# Fitting a nanobody to a charged, glycine-rich surface of KhpA

This site on KhpA, an RNA-binding protein from the Terrabacteria group, posed a problem of mixed chemistry. Lysine, arginine and aspartate side chains lay among aliphatic residues and glycines, so a binder had to answer charges of both signs while fitting against nonpolar surface and exposed backbone.

Target sequence: MAEVNYENLVIELIKPLVTHPGDVKATSSTEDDKVLVKVKVNQDDLGRVIGKKGRVASAIRTLAHAVAIRQKQNVDIEFSADEESSN

Starting nanobody sequence: QVQLVESGGGLVQPGGSLRLSCAASGSISSFYEMGWYRQAPGEQRESVASMLSREDIDYADSVKGRFTISRDNAKNTVALQMNSLKPEDTAVYYCHAVAYRYGGDLDYWGQGTQVTVSS

Predicted structure:
Amino acid sequence: MAEVNYENLVIELIKPLVTHPGDVKATSSTEDDKVLVKVKVNQDDLGRVIGKKGRVASAIRTLAHAVAIRQKQNVDIEFSADEESSN
Amino acid sequence: QVQLVESGGGLVQPGGSLRLSCAASGSISSFYEMGWYRQAPGEQRESVASMLSREDIDYADSVKGRFTISRDNAKNTVALQMNSLKPEDTAVYYCHAVAYRYGGDLDYWGQGTQVTVSS
Repeated sequence: MAEVNYENLVIELIKPLVTHPGDVKATSSTEDDKVLVKVKVNQDDLGRVIGKKGRVASAIRTLAHAVAIRQKQNVDIEFSADEESSN
Repeated sequence: QVQLVESGGGLVQPGGSLRLSCAASGSISSFYEMGWYRQAPGEQRESVASMLSREDIDYADSVKGRFTISRDNAKNTVALQMNSLKPEDTAVYYCHAVAYRYGGDLDYWGQGTQVTVSS
């Protein structure tokens, strides 16, 4: 089964949602079968990525979890803003 | 530790204007939503305006066209320009901000600022 790049998956889901796609950054770490993806977006885009009551962020997590199940992994995603990229 | 600090409340005649301002003090994560609520004596607290992004703003029907919310993300501040004020707008106005955290949102509230519209 092909290896999944969770960073690229999350970045490609987020880029169409934002006004500063060049500011979208993701890093990931894996320990055993647990994957943590840390995502940073421009401050002006944080509300778009989170959505009202977190609905957009939850949808992104649901898709990532569906992929992780196929890989026998768990994934968690943290969202934050990158103030340095808000130029 | 996060504190929301409101300013700009006061007494104004009907038809007048006020500008409320709210700033976050302390070191904090970015808020994904900021806005204003109000509560008149004996009433439930109600949403007045909320801002998710520059393009996603919700106003209560009773204030549309009279109130304008704006946000300065660099300063973590939000303002409410209140024009054509009516006695019905008399209330305590609360700044509200929401930070997204794994496992649930964190809501932050200011102490409130009194707005009184009276002759």

All structures and binding changes described here were predicted by a computational model, and none was observed experimentally. Residues are numbered sequentially along each chain, without an antibody numbering scheme. In each round, a mutation was made in the current lead, initially the starting nanobody, and compared against it.

## Round 1: Glu55Asp

Glu55, in the binder's CDR2, formed a salt bridge with Arg48 on a target helix. Shortening it to aspartate was expected to hurt binding, and the mutation was dropped. The model could not place the variant reliably. Since the charge was preserved, the extra reach of glutamate probably mattered.

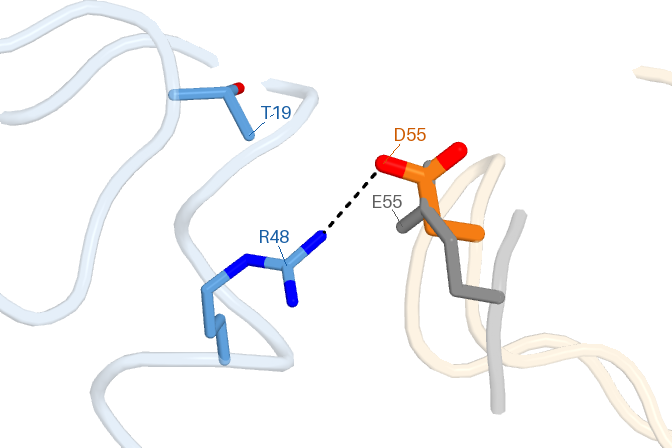
Glu55Asp is shown with the old side chain in gray, the new one in orange, and target Thr19 and Arg48 in blue. These views use one predicted model apiece and draw its polar contacts as dashes; the discussion ignores those that don't recur across predictions.

## Round 2: Tyr32Ser

Serine replaced CDR1 Tyr32, which rested against the target's helical residues Leu46 and Ile50. The variant came out far behind in the prediction, so tyrosine stayed. No dependable binding arrangement emerged, but a small polar side chain would plausibly leave bare the nonpolar patch that the ring had covered.

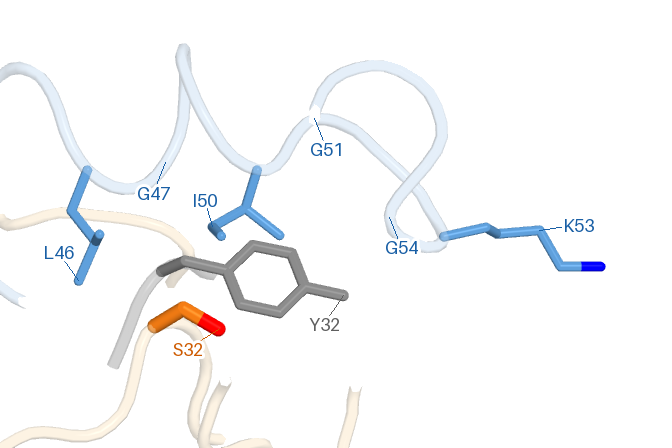
Tyr32Ser is shown with target Leu46, Gly47, Ile50, Gly51, Lys53 and Gly54.

## Round 3: Ser30Gln

Ser30 in CDR1 made a hydrogen bond to target Gln43. Exchanging it for glutamine was expected to hurt, and the lead was unchanged. The modelled complex was uncertain. Glutamine can also form hydrogen bonds, but its longer chain may have carried the polar group past any suitable partner.

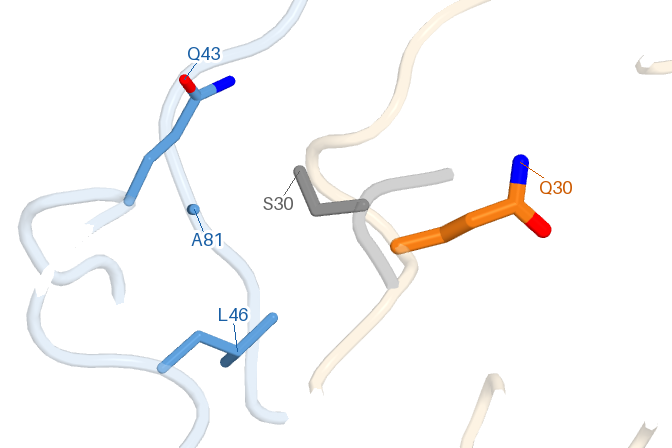
Ser30Gln is shown beside target Gln43, Leu46 and Ala81.

## Round 4: Ser30Ile

The same binder serine, the partner of target Gln43, was changed to isoleucine. This design fell behind in the prediction and was set aside. Its contacts could not be established, although a branched hydrocarbon may have been a poor match for the nearby polar groups.

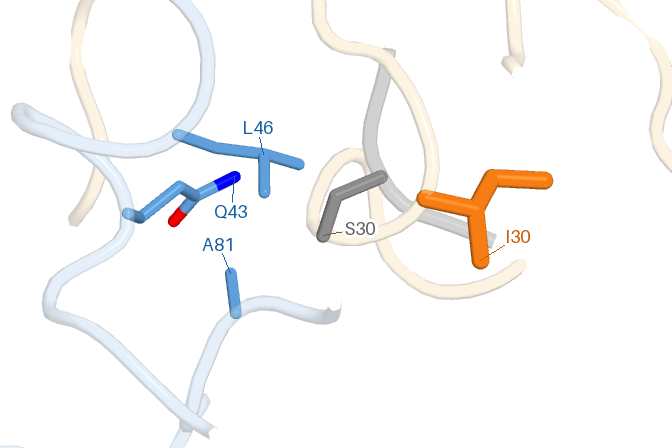
Ser30Ile is shown beside target Gln43, Leu46 and Ala81.

## Round 5: Ser30Thr

Threonine at binder position 30 added a methyl group while retaining the hydroxyl that serine offered to target Gln43. The mutation was expected to hurt greatly and was not kept. Without a trustworthy structure, the size of the loss remained unexplained. Branching next to the backbone, which threonine shares with isoleucine, was one possible liability.

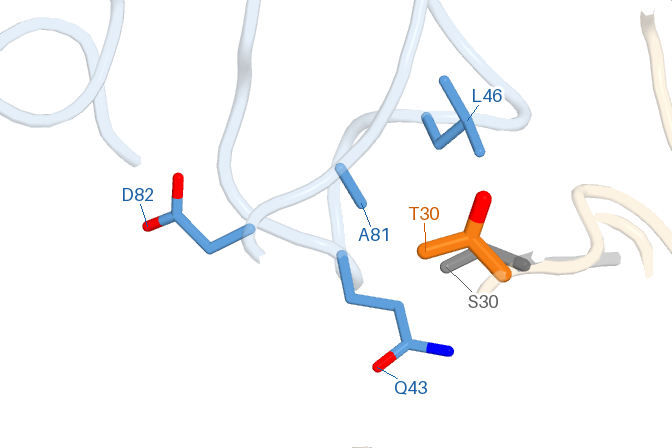
Ser30Thr is shown with target Gln43, Leu46, Ala81 and Asp82.

## Round 6: Asp58Glu

CDR2 Asp58, which formed a salt bridge with Lys52 in a target loop, was lengthened to glutamate. The prediction put the variant behind the current lead, and aspartate remained. The binding geometry was unresolved. As at binder position 55, conserving charge was not enough, which suggested that the placement of the carboxylate also counted.

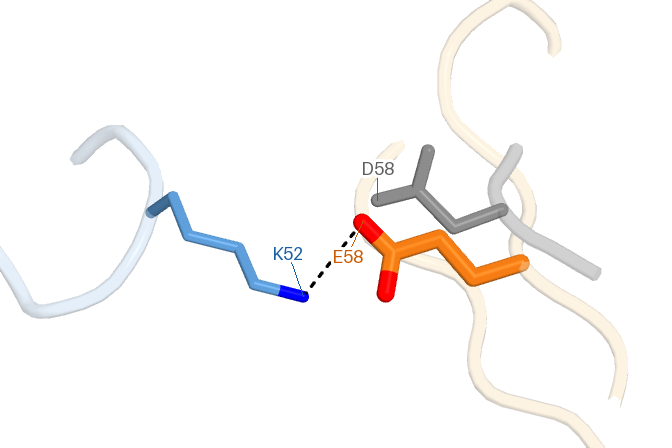
Asp58Glu is shown with target Lys52.

## Round 7: Tyr102Lys

Tyr102 in CDR3 lay against target Asp76 and was mutated to lysine. The two designs came out about level in the prediction, so the lead kept its tyrosine. The lysine formed a salt bridge with target Asp76. That attraction may have been offset by the cost of stripping water from the charges and ordering a flexible chain.

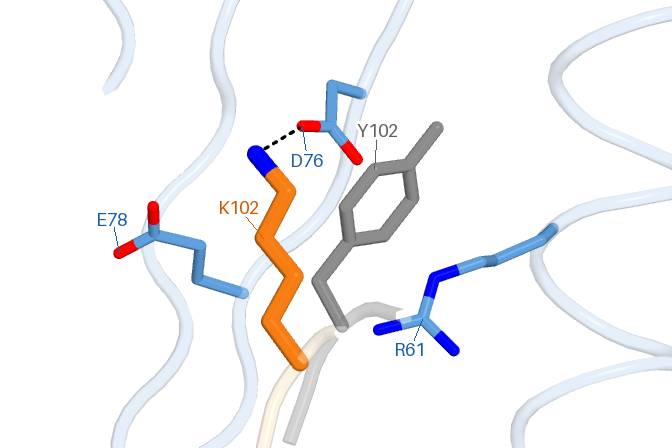
Tyr102Lys is shown with target Arg61, Asp76 and Glu78.

## Round 8: Arg54Tyr

Tyrosine took the place of CDR2 Arg54, the salt-bridge partner of Asp44 on a target helix. This was expected to hurt binding, and arginine was retained. The model gave no reliable picture of the complex, but a neutral ring could not have supplied the ion pair, which was the likely cost.

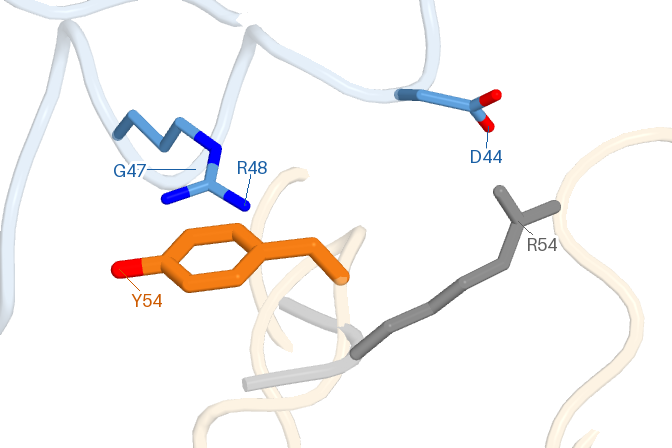
Arg54Tyr is shown with target Asp44, Gly47 and Arg48.

## Round 9: Ser53Gln

CDR2 Ser53, which sat against target Arg48, was enlarged to glutamine. The variant finished far behind in the prediction and was discarded. It could not be positioned with confidence. A long side chain here may have crowded the target helix and disturbed the salt bridges of neighbouring binder residues Arg54 and Glu55.

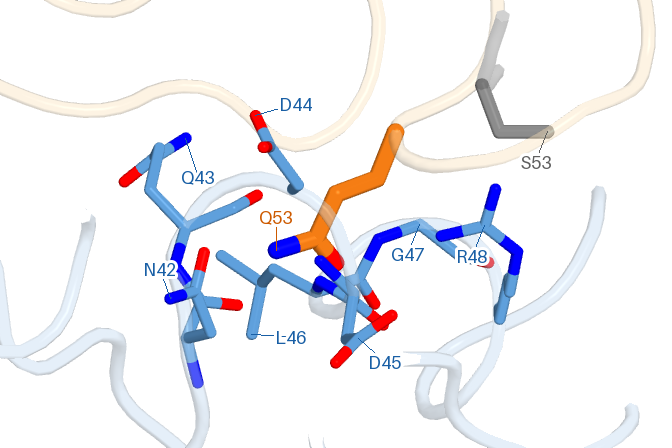
Ser53Gln is overlaid on the earlier design's pose, with target residues Asn42 through Arg48.

## Round 10: Ser30Asp

Aspartate was introduced at binder position 30, where serine still hydrogen-bonded to target Gln43. The design came out far ahead in the prediction and became the current lead.

Binder Asp30 contacted target Leu46, Ser80, Ala81 and Asp82, and formed a hydrogen bond with the backbone of Ala81, a strand residue. Elsewhere, binder Tyr102 lost its contact with target Asp76. A short carboxylate side chain is well suited to accepting a hydrogen bond from a backbone NH, and it probably offered a combination of reach and charge that glutamine, isoleucine and threonine lacked.

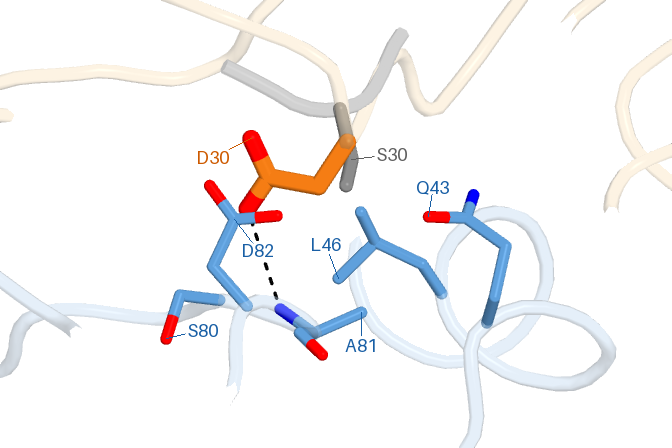
Ser30Asp is shown with target Gln43, Leu46, Ser80, Ala81 and Asp82.

## Round 11: Gly103Trp

In the lead carrying Ser30Asp, CDR3 Gly103 only grazed target Arg61. Tryptophan at this position was expected to hurt and was not adopted.

The indole found no consistent partner on the target. Binder Tyr102 gained contact with target Arg61, but binder Asp30 lost its contacts with target Leu46 and Ala81, including the backbone hydrogen bond. Added bulk in CDR3 may thus have shifted the nanobody at the expense of CDR1.

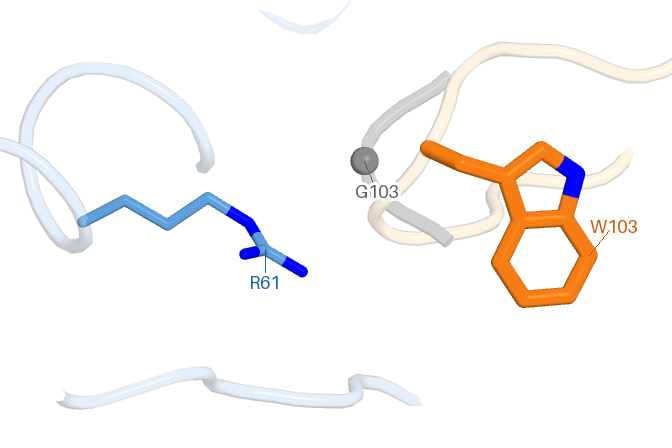
Gly103Trp is shown with target Arg61.

## Round 12: Gly103Leu

Leucine was substituted for the same binder glycine at the fringe of target Arg61. The prediction placed this variant far behind, and glycine stayed.

Leucine made no persistent target contact either. Binder Tyr102 regained target Asp76, while binder Asp30 lost the same interactions as in the previous round. The shared pattern suggested that the small size or backbone freedom of glycine helped seat the whole interface, though the contacts did not explain why leucine cost more than tryptophan.

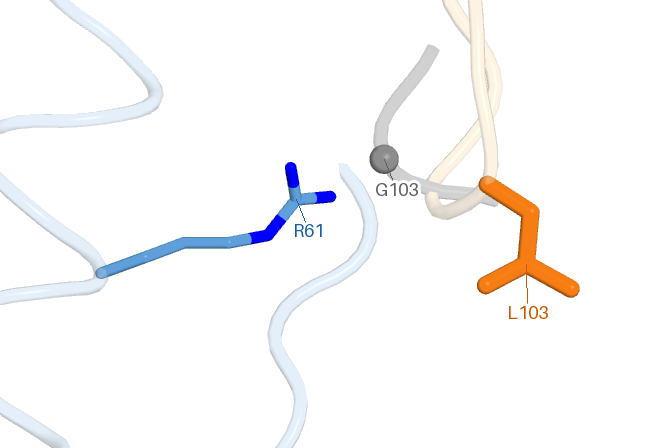
Gly103Leu is shown with target Arg61.

## Round 13: Ser53Thr

Binder Ser53, in contact with target Arg48, was changed to threonine. The mutation was expected to help, and it joined Ser30Asp in the current lead. Threonine kept the contact with target Arg48 and also reached Gly47. Glycine leaves a shallow hollow on a helix, and the added methyl group probably filled some of that space without the length of glutamine.

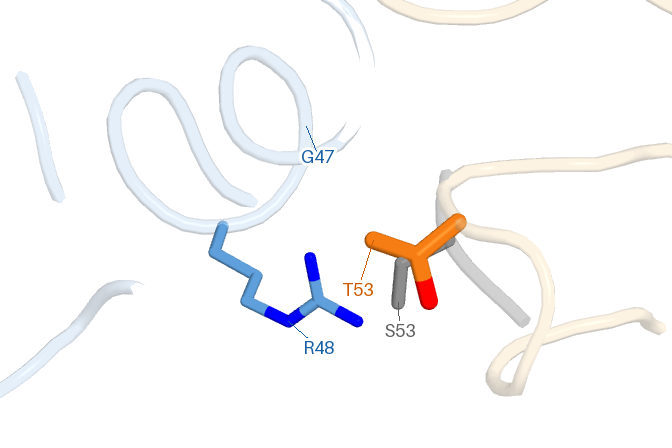
Ser53Thr is shown with target Gly47 and Arg48.

## Round 14: Tyr32Trp

Binder Tyr32, by now touching target Leu46, Gly47 and Ile50, was replaced with tryptophan. The result trailed far behind the lead in the prediction and was rejected. No well-defined complex was obtained. Together with the serine variant, this suggested a need for the particular size and shape of tyrosine, and perhaps for the hydroxyl at its tip.

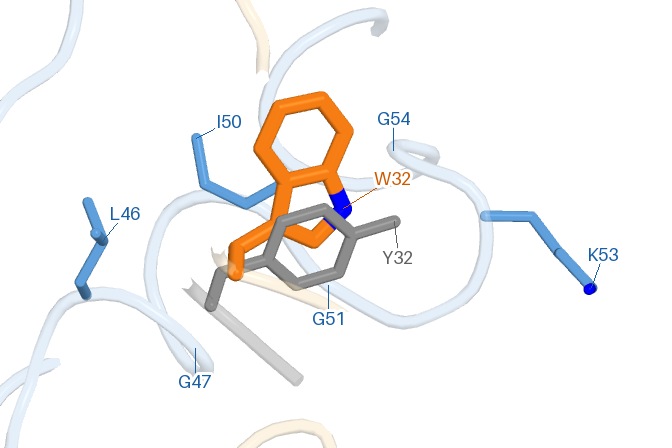
Tyr32Trp is shown with target Leu46, Gly47, Ile50, Gly51, Lys53 and Gly54.

## Round 15: Thr53Val

Binder Thr53 lay against target Gly47 and Arg48, and valine exchanged its hydroxyl for a methyl group with little change in shape. This was expected to hurt substantially, so threonine was kept. The variant's placement was uncertain. Across serine, glutamine, threonine and valine, the position appeared to favor a small side chain bearing a hydroxyl, although no hydrogen bond to the target accounted for that preference.

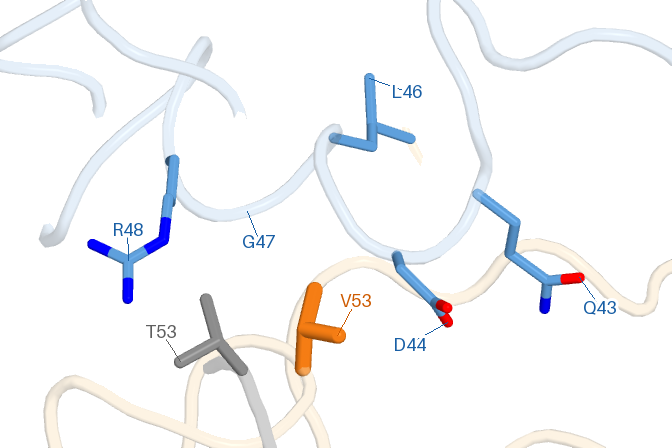
Thr53Val is shown with target Gln43, Asp44, Leu46, Gly47 and Arg48.

## Round 16: Asp105Trp

CDR3 Asp105 made only glancing contact with the target's loop residues Lys53 and Gly54. With tryptophan in its place, the design came out far behind in the prediction and was not carried forward. The model did not settle on a credible arrangement. The indole may have been too large for the space beside this loop.

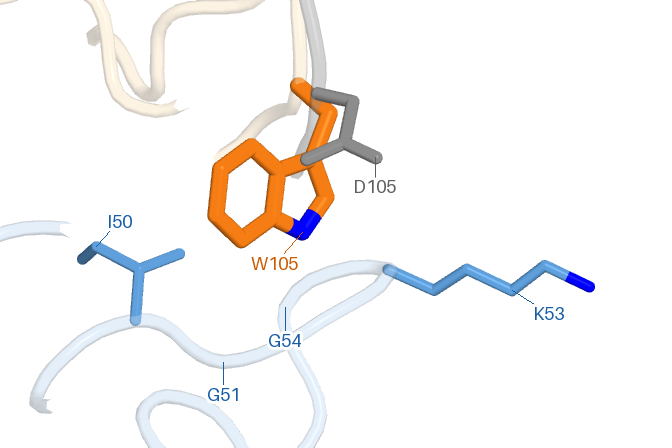
Asp105Trp is overlaid on the earlier design's pose, with target Ile50, Gly51, Lys53 and Gly54.

## Round 17: Asp105Asn

Binder Asp105, still at the edge of target Lys53 and Gly54, was converted to its neutral amide, asparagine. The variant moved ahead in the prediction and became the current lead.

Binder Asn105 hydrogen-bonded to the backbone of target Lys53. In addition, binder Glu33 gained a salt bridge with target Lys52, while binder Tyr32 lost contact with target Gly47. Unlike a carboxylate, an amide can donate a hydrogen bond to a backbone carbonyl. Gaining that ability without extra bulk was a likely reason for the improvement, possibly aided by the new salt bridge.

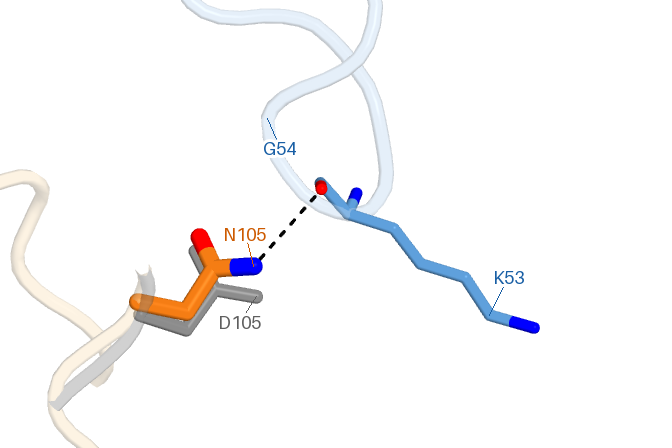
Asp105Asn is shown with target Lys53 and Gly54.

## Round 18: Tyr100Arg

CDR3 Tyr100 was nestled among target Ile50, Gly54, Ala57, Arg61 and Phe79. Mutation to arginine was expected to hurt severely, and the lead stood.

The arginine still touched target Ile50 and Ala57 and added a hydrogen bond to target Ser58, but it gave up Gly54, Arg61 and Phe79. The new bond probably could not repay the loss of broad aromatic contact, and a positive charge near target Arg61 may have added repulsion.

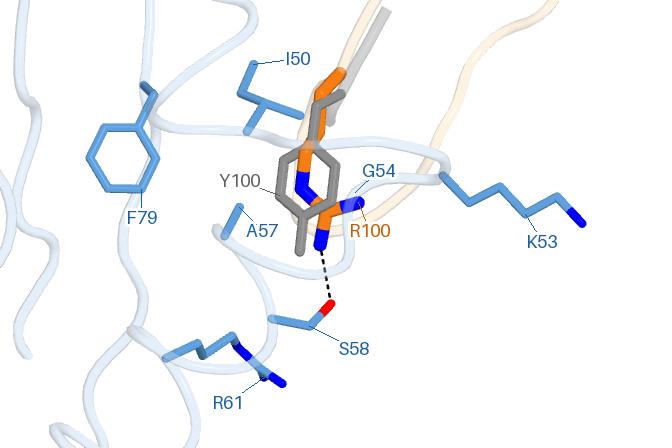
Tyr100Arg is shown with target Ile50, Lys53, Gly54, Ala57, Ser58, Arg61 and Phe79.

## The design carrying Ser30Asp, Ser53Thr and Asp105Asn

The best design overall combined Ser30Asp, Ser53Thr and Asp105Asn. It came out far ahead of the starting nanobody in the prediction, and its interface was modelled with confidence.

Final nanobody sequence: QVQLVESGGGLVQPGGSLRLSCAASGSISDFYEMGWYRQAPGEQRESVASMLTREDIDYADSVKGRFTISRDNAKNTVALQMNSLKPEDTAVYYCHAVAYRYGGNLDYWGQGTQVTVSS

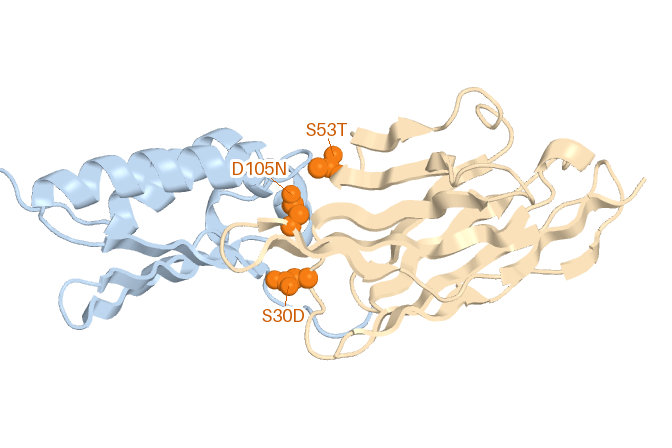
The whole final complex is shown with the target in pale blue, the binder in pale orange, and the side chains that differ from the start as orange spheres.

## What the predictions favored at this site

Over the nonpolar surface around target Ile50, the predictions favored tyrosines at binder positions 32 and 100. In the final model, binder Tyr32 also hydrogen-bonded to the backbone of target Gly54. Binder Leu52 covered target Gly47, Gly51 and Lys52, the backbone of binder Phe31 bonded to target Gln43, and framework Asn73 engaged target Gln43 and Asp44, although these latter binder positions were never varied.

The target's charges were best met by opposite charges of suitable reach. Binder Arg54 paired with target Asp44, binder Glu55 with target Arg48, and binder Asp58 and Glu33 with target Lys52.

The predicted gains came from compact polar residues: aspartate at binder position 30 beside the target strand, threonine at 53 against the helix, and asparagine at 105 beside the loop. Glycine was preferred at binder position 103, whereas position 102 accepted lysine about as well as tyrosine in the starting design.

The predictions argued against bulky side chains at binder positions 30, 53, 103 and 105, and against threonine at 30 or valine at 53. They also disfavored the tested replacements of binder Tyr32, Arg54 and Tyr100, and changes in the length of the acids at 55 and 58. Overall, they favored keeping the aromatic contacts and ion pairs intact while fitting short polar side chains to the target's exposed backbone.